# Side-chain swaps in an antibody Fv against a glyoxalase-family protein

The target is glyoxalase/bleomycin resistance protein/dioxygenase: MSEYRKTSLAPMLSVRQGKQALEFYKEALAAQVVECLENDGSVVARLSIQGAEFWIADESPDHKNFSPESLGGATTRMVLTVSDPDAFFDRAVAAGGKAIEPVKDQEYGWRLGRVMDPYGHHWEIGRPLT

The starting Fv, with heavy (HC) and light (LC) chains each numbered sequentially: VH: QVQLQESGPGLVKPSGTLSLTCAVSGGSIWFLKDLTWVRQPPGRGLEWIGEIDNLIDIYYNPSLKSRVTISVDQSKSQFSLKLTSVTAADTAVYYCLRADIISQAWGQGTLVTVSS VL: DIQLTQSPSSLSASVGDRVTITCRASQSSRYPLNWYQQKPGKAPKFLIFSASNLASGVPSRFSGGGSGTDFTLTISSLQPEDFATYYCQQGGEDSVTFGQGTKVEIK

In silico complex, binder last:
Amino acid sequence: MSEYRKTSLAPMLSVRQGKQALEFYKEALAAQVVECLENDGSVVARLSIQGAEFWIADESPDHKNFSPESLGGATTRMVLTVSDPDAFFDRAVAAGGKAIEPVKDQEYGWRLGRVMDPYGHHWEIGRPLT
Amino acid sequence: QVQLQESGPGLVKPSGTLSLTCAVSGGSIWFLKDLTWVRQPPGRGLEWIGEIDNLIDIYYNPSLKSRVTISVDQSKSQFSLKLTSVTAADTAVYYCLRADIISQAWGQGTLVTVSS
Amino acid sequence: DIQLTQSPSSLSASVGDRVTITCRASQSSRYPLNWYQQKPGKAPKFLIFSASNLASGVPSRFSGGGSGTDFTLTISSLQPEDFATYYCQQGGEDSVTFGQGTKVEIK
């Protein structure tokens, strides 16, 4: 009941279709719903991928919280560091993500690929090679 | 849909130990970072007893901390309350709950009476 | 330790009335203030979090406001099912505090 004893930081991704996006992230990224608030068809949810947390919410342009669909692109991209980036990437694409860059060994010392989700957010999925 | 249910003896003798268990169902306890005990004496307000944060950090009400122990058993999806040296002042409805940032889930509560 | 003082301790109102309950903290805190509704024989229900945000499934006639040391809960048009005791609550470094409660009775 003292939610803010420890400092934390997590991204909140704005999307147009919060309920549909929630189901996509559960399937595509093996995300688990930690908590969800639903009012009048809008969703705010906190999600966890193997303990790494992020939020999603329906966009709210009146508060300048825009989705990539509304902006024509994203201002940030998510870097998802996992032990098996090939398996995660394949799962994300199978669930409806668009492969932007295939998973490969990059010259800067990472095994990394890039997928765009159906809501326009980009996910770099990889790990260090060392 | 996480659900919580308190269990334990409804009657405890003075100077004895109050022991309660909260069973968590409908989800994994390791996702539930803020597990809390609250009590309410009959006809009175709510009193926080203590909580487990991230299954590691334990916080107790300073007025109770010499007598209270909260613990978790992840394998059984349970967390527990022990309160030692009880008196009639410890008679209350005891609630377990999970308290997150935008949501909470409360047990139904269990009355524990301290009486000879 | 922060004390939370609610006003009034009790009130009676008619269906359709606007009801305002106040919660005053003894000092300002970085921790959010929450509100709960409790009906007799039931567990408290999470009503408002972080001063002004409605919890899941809470009707829009409920609203919260305020900051610093002074907070309010408002019911814009009281309904028969709003008969309950209302509590404010705030977290802390070493403890969690509840207000004494406000009992709302329907005339």

All structures and outcomes here are computed predictions, not measurements.

## Trial 1: HC I102T

With HC I102T in place, predicted binding is far worse. HC Ile102, in CDR-H3, lies against the target's Glu35, Cys36, Leu37, Val44 and Trp55 and makes a backbone hydrogen bond to Glu35. The variant cannot be placed reliably, but threonine is probably too small and polar for this largely hydrophobic patch.

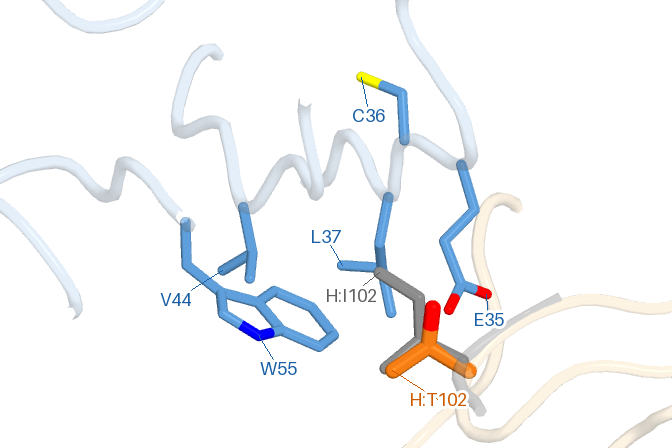
HC I102T overlaid on the parent pose, with the old side chain gray, the new one orange, and target Glu35, Cys36, Leu37, Val44 and Trp55 blue. In every panel, a dashed line is a polar contact in that particular model; a bond that most other predictions lack is treated as absent in the text.

## Trial 2: LC G91D

For LC G91D, binding is expected to fall sharply. LC Gly91, in CDR-L3, only grazes the target's Met1 and Ser2, and the variant has no dependable pose. I suspect there is no room for a charged side chain so close to the target's N-terminus.

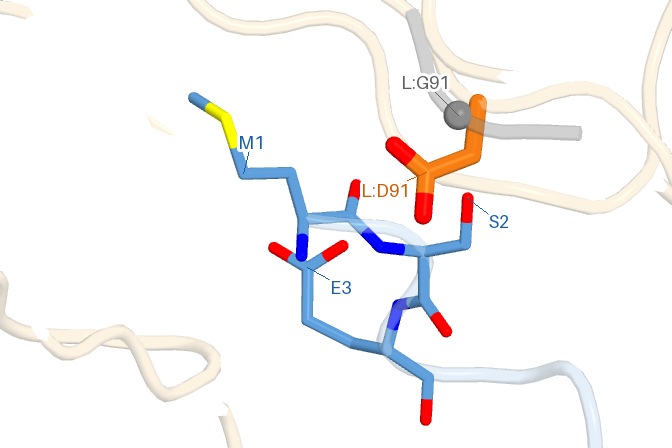
LC G91D overlaid on the parent pose, beside target Met1, Ser2 and Glu3.

## Trial 3: HC I102W

HC I102W greatly destabilizes the modelled complex. No trustworthy arrangement replaces the isoleucine's fit against target Leu37, Val44 and Trp55. Hydrophobicity alone seems insufficient here, and the indole is probably too bulky.

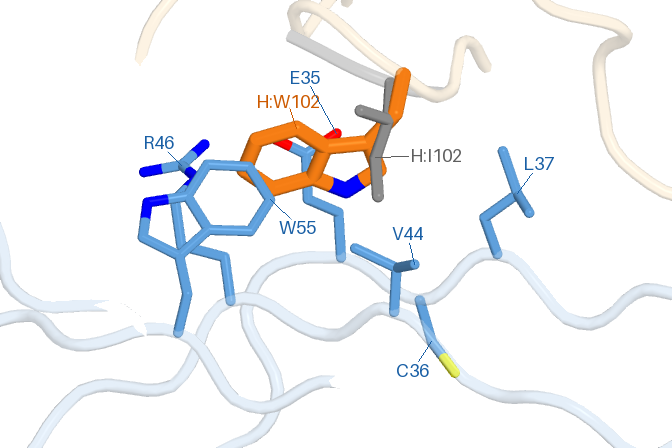
HC I102W overlaid on the parent pose, near target Glu35, Leu37, Val44, Arg46 and Trp55.

## Trial 4: LC P32A

Once LC P32A is introduced, the predicted interaction weakens. LC Pro32, in CDR-L1, rests against the target's Tyr4, whereas alanine merely brushes target Glu3. Losing the ring likely costs packing and perhaps loop rigidity. The starting design remains the parent sequence.

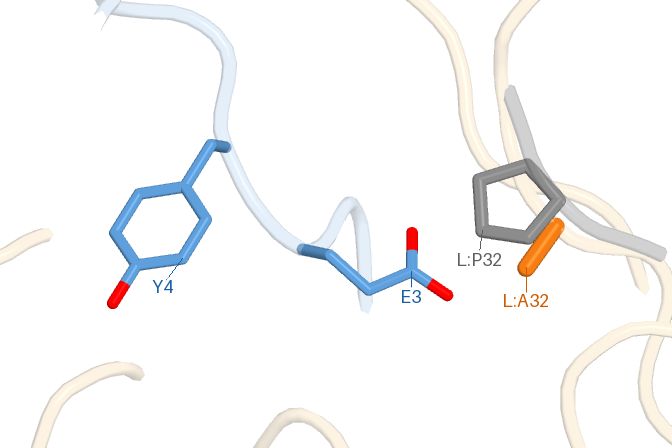
LC P32A with target Glu3 and Tyr4.

## Trial 5: HC F31L

The computed effect of HC F31L is to improve binding. Both side chains at this CDR-H1 position lean on the target's Gln32, so the contacts do not explain the gain, though leucine may fit the strand surface more easily than a rigid ring. The swap joins the parent sequence.

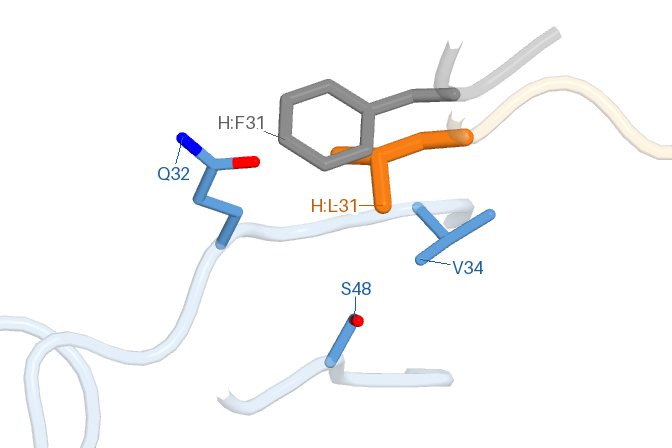
HC F31L with target Gln32, Val34 and Ser48.

## Trial 6: HC W30A

With HC W30A in place, the Fv is predicted to bind about as well as before. HC Trp30, in CDR-H1, only skims target Gln32 and Gly51, and alanine makes no lasting contact. Meanwhile, HC Lys33 gains packing against target Arg46 and a salt bridge to target Glu53, possibly offsetting a small loss. The swap is not kept.

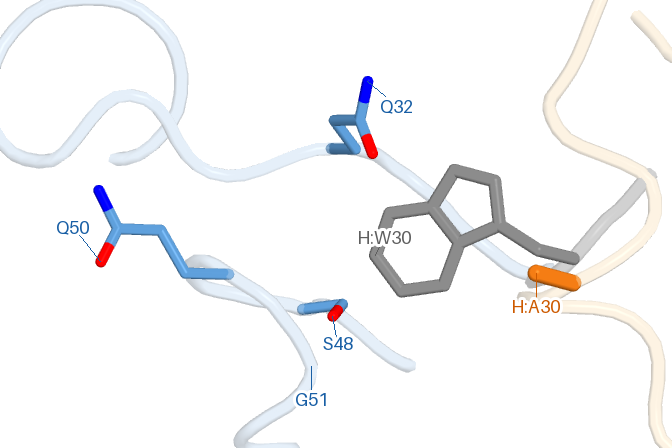
HC W30A with target Gln32, Ser48, Gln50 and Gly51.

## Trial 7: HC K33N

For HC K33N, binding is expected to drop far below that of the parent sequence. HC Lys33, in CDR-H1, sits near the target's like-charged Arg46, which hardly explains the loss, and the variant has no reliable pose. The lysine does pair with target Glu53 in the starting design, so its reach and charge may matter.

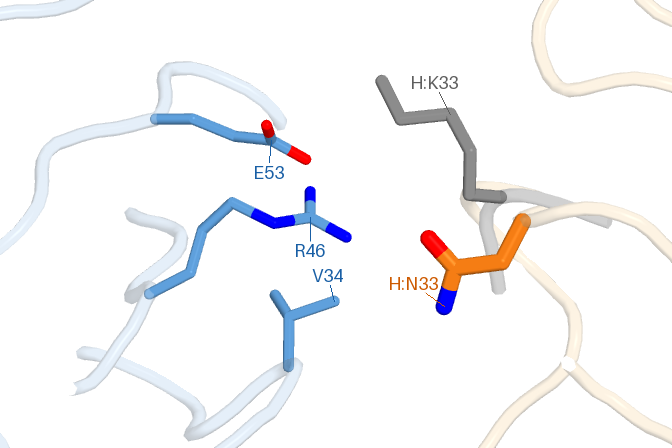
HC K33N overlaid on the parent pose, near target Val34, Arg46 and Glu53.

## Trial 8: HC I58T

HC I58T stabilizes the modelled complex. Neither residue at this CDR-H2 position touches the target consistently, so the effect is presumably indirect. HC Leu31 gains packing with target Val34 and Ser48, and HC Lys33 gains a hydrogen bond to the backbone of target Ser2. LC Leu54 and Gly57 lose backbone hydrogen bonds to target Asn39, suggesting that the Fv settles a little differently. The swap is carried forward.

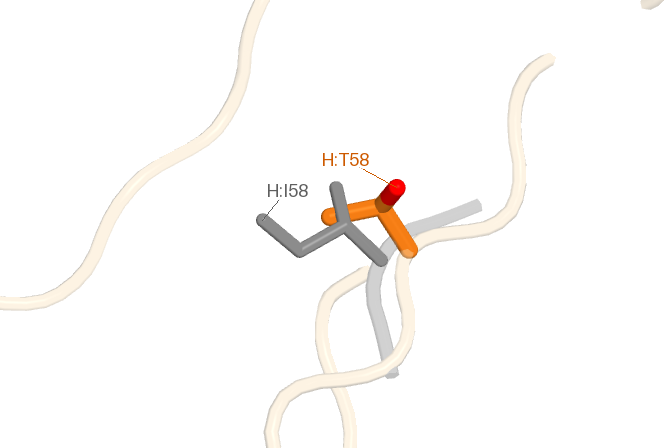
HC I58T, with no target residue close enough to draw.

## Trial 9: HC D100E

Once HC D100E is introduced, the predicted interaction stays about as strong. Either acid at this CDR-H3 position forms a salt bridge with target Arg46 while lying against the like-charged target Glu35.

Elsewhere, salt bridges form from HC Lys33 to target Glu53 and from HC Asp53 to target Arg5. However, the lysine also approaches target Arg46 and loses its bond to target Ser2, and HC Leu31 leaves target Val34 and Ser48. These changes may cancel. The parent sequence keeps aspartate.

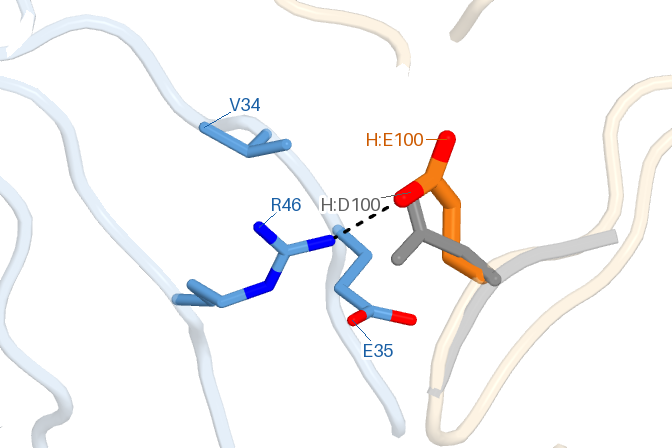
HC D100E with target Val34, Glu35 and Arg46.

## Trial 10: HC I102F

The computed effect of HC I102F is a severe reduction in binding. Isoleucine nestles among target Glu35, Leu37, Val44 and Trp55, while the phenylalanine variant finds no convincing placement. Taken with threonine and tryptophan, this suggests a site that selects for both aliphatic character and size.

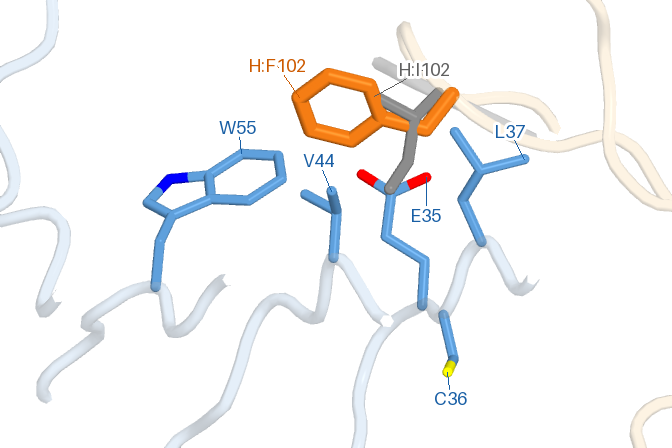
HC I102F overlaid on the parent pose, near target Glu35, Cys36, Leu37, Val44 and Trp55.

## Trial 11: HC R98H

With HC R98H in place, predicted binding is worse. HC Arg98, in CDR-H3, hydrogen-bonds to the backbone of target Val34, whereas histidine, probably too short, makes no stable contact. HC Leu31 also loses its packing with target Val34 and Ser48, and HC Asp53 its salt bridge to target Lys6.

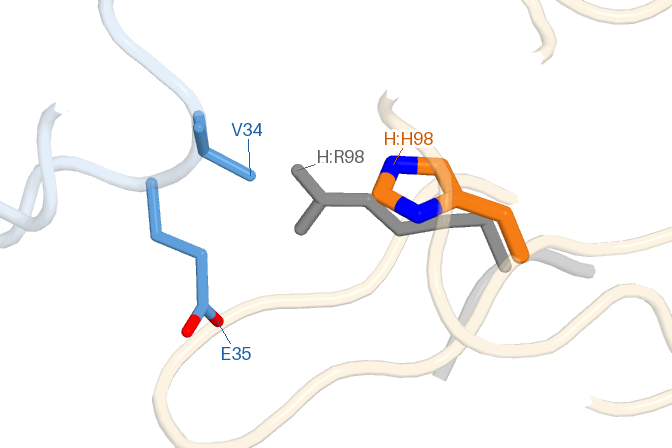
HC R98H with target Val34 and Glu35.

## Trial 12: HC L31E

For HC L31E, binding is expected to decrease. Leucine covers target Gln32, Val34 and Ser48, while glutamate offers only a hydrogen bond to Ser48. LC Leu54 regains its backbone bond to target Asn39, but HC Lys33 loses its bond to target Ser2. The polar contact seems a poor exchange for nonpolar packing.

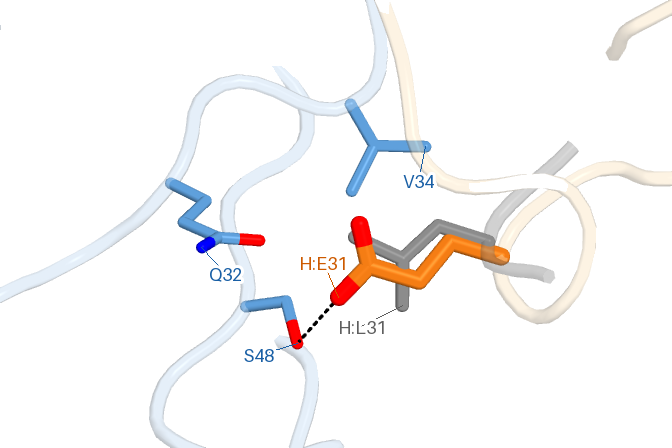
HC L31E with target Gln32, Val34 and Ser48.

## Trial 13: HC T36I

HC T36I strongly destabilizes the modelled complex. HC Thr36, in CDR-H1, lines the pocket that both chains form around the target's Met1. The variant's pose is too uncertain to read, but isoleucine may crowd the methionine, or the hydroxyl may help shape the pocket.

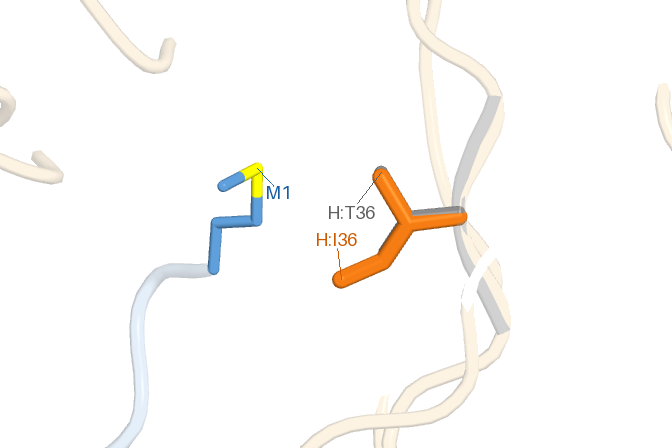
HC T36I overlaid on the parent pose, beside target Met1.

## Trial 14: HC I56E

Once HC I56E is introduced, the predicted interaction strengthens. Neither side chain holds a target contact, so no direct interaction accounts for this. CDR-H2 does face the target's Arg5 and Lys6, and extra negative charge may complement them at a distance. The swap enters the parent sequence.

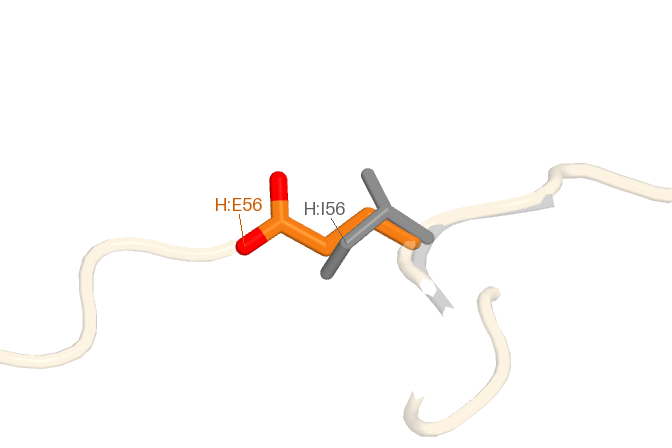
HC I56E, with no target residue near enough to show.

## Trial 15: HC W30A

On the updated parent sequence, HC W30A does essentially nothing to computed binding. The tryptophan now rests on target Gly51. Alanine gives up that contact, and HC Ser28 loses its hydrogen bond to target Gln32, so both interactions appear dispensable. The swap is not kept.

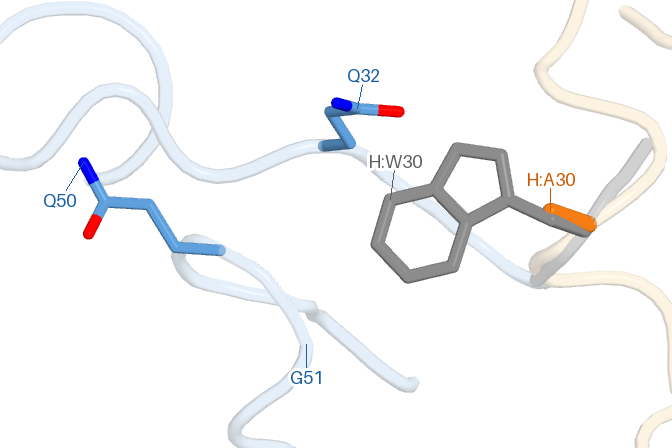
HC W30A with target Gln32, Gln50 and Gly51.

## HC F31L, I56E and I58T together

The best design carries these three swaps. It is predicted to bind far better than the start, with moderate confidence in the modelled interface.

Its sequence is: VH: QVQLQESGPGLVKPSGTLSLTCAVSGGSIWLLKDLTWVRQPPGRGLEWIGEIDNLEDTYYNPSLKSRVTISVDQSKSQFSLKLTSVTAADTAVYYCLRADIISQAWGQGTLVTVSS VL: DIQLTQSPSSLSASVGDRVTITCRASQSSRYPLNWYQQKPGKAPKFLIFSASNLASGVPSRFSGGGSGTDFTLTISSLQPEDFATYYCQQGGEDSVTFGQGTKVEIK

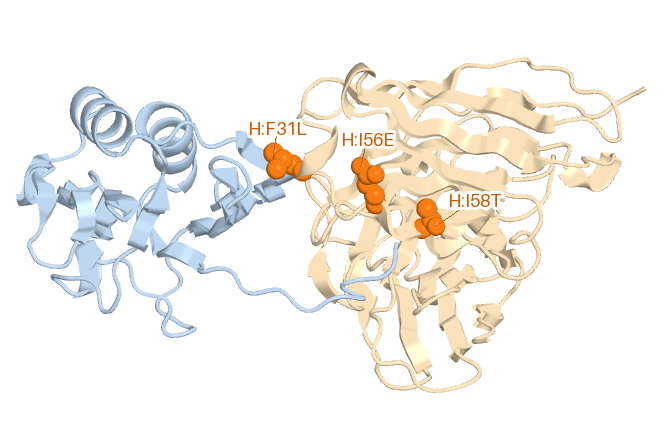
The whole final complex, with the target pale blue, the binder pale orange, and the side chains of HC F31L, I56E and I58T as orange spheres.

## What this target wants from a binder

The predictions favor a snug pocket for the target's Met1, built from HC Thr36, Leu97 and Ala99 and LC Tyr36, Gln89, Val96 and Phe98. Nearby, they prefer glycine to aspartate at LC 91 and proline to alanine at LC 32. The target's Arg5 and Lys6 suit an acidic CDR-H2, where HC Glu51, Asp53 and Asp57 form salt bridges and HC Glu56 and Thr58 seem to help indirectly.

Along the target's strands, the models favor hydrogen bonds from CDR-H3 to target Val34 and Glu35, with the long HC Arg98 reaching the backbone. They also favor medium-sized aliphatic side chains, isoleucine at HC 102 and leucine at HC 31. Either acid at HC 100 can pair with target Arg46, and HC 30 tolerates alanine.

The predictions argue against threonine or aromatics at HC 102, glutamate at HC 31, shorter replacements for HC Lys33 and Arg98, and added bulk around the target's N-terminus.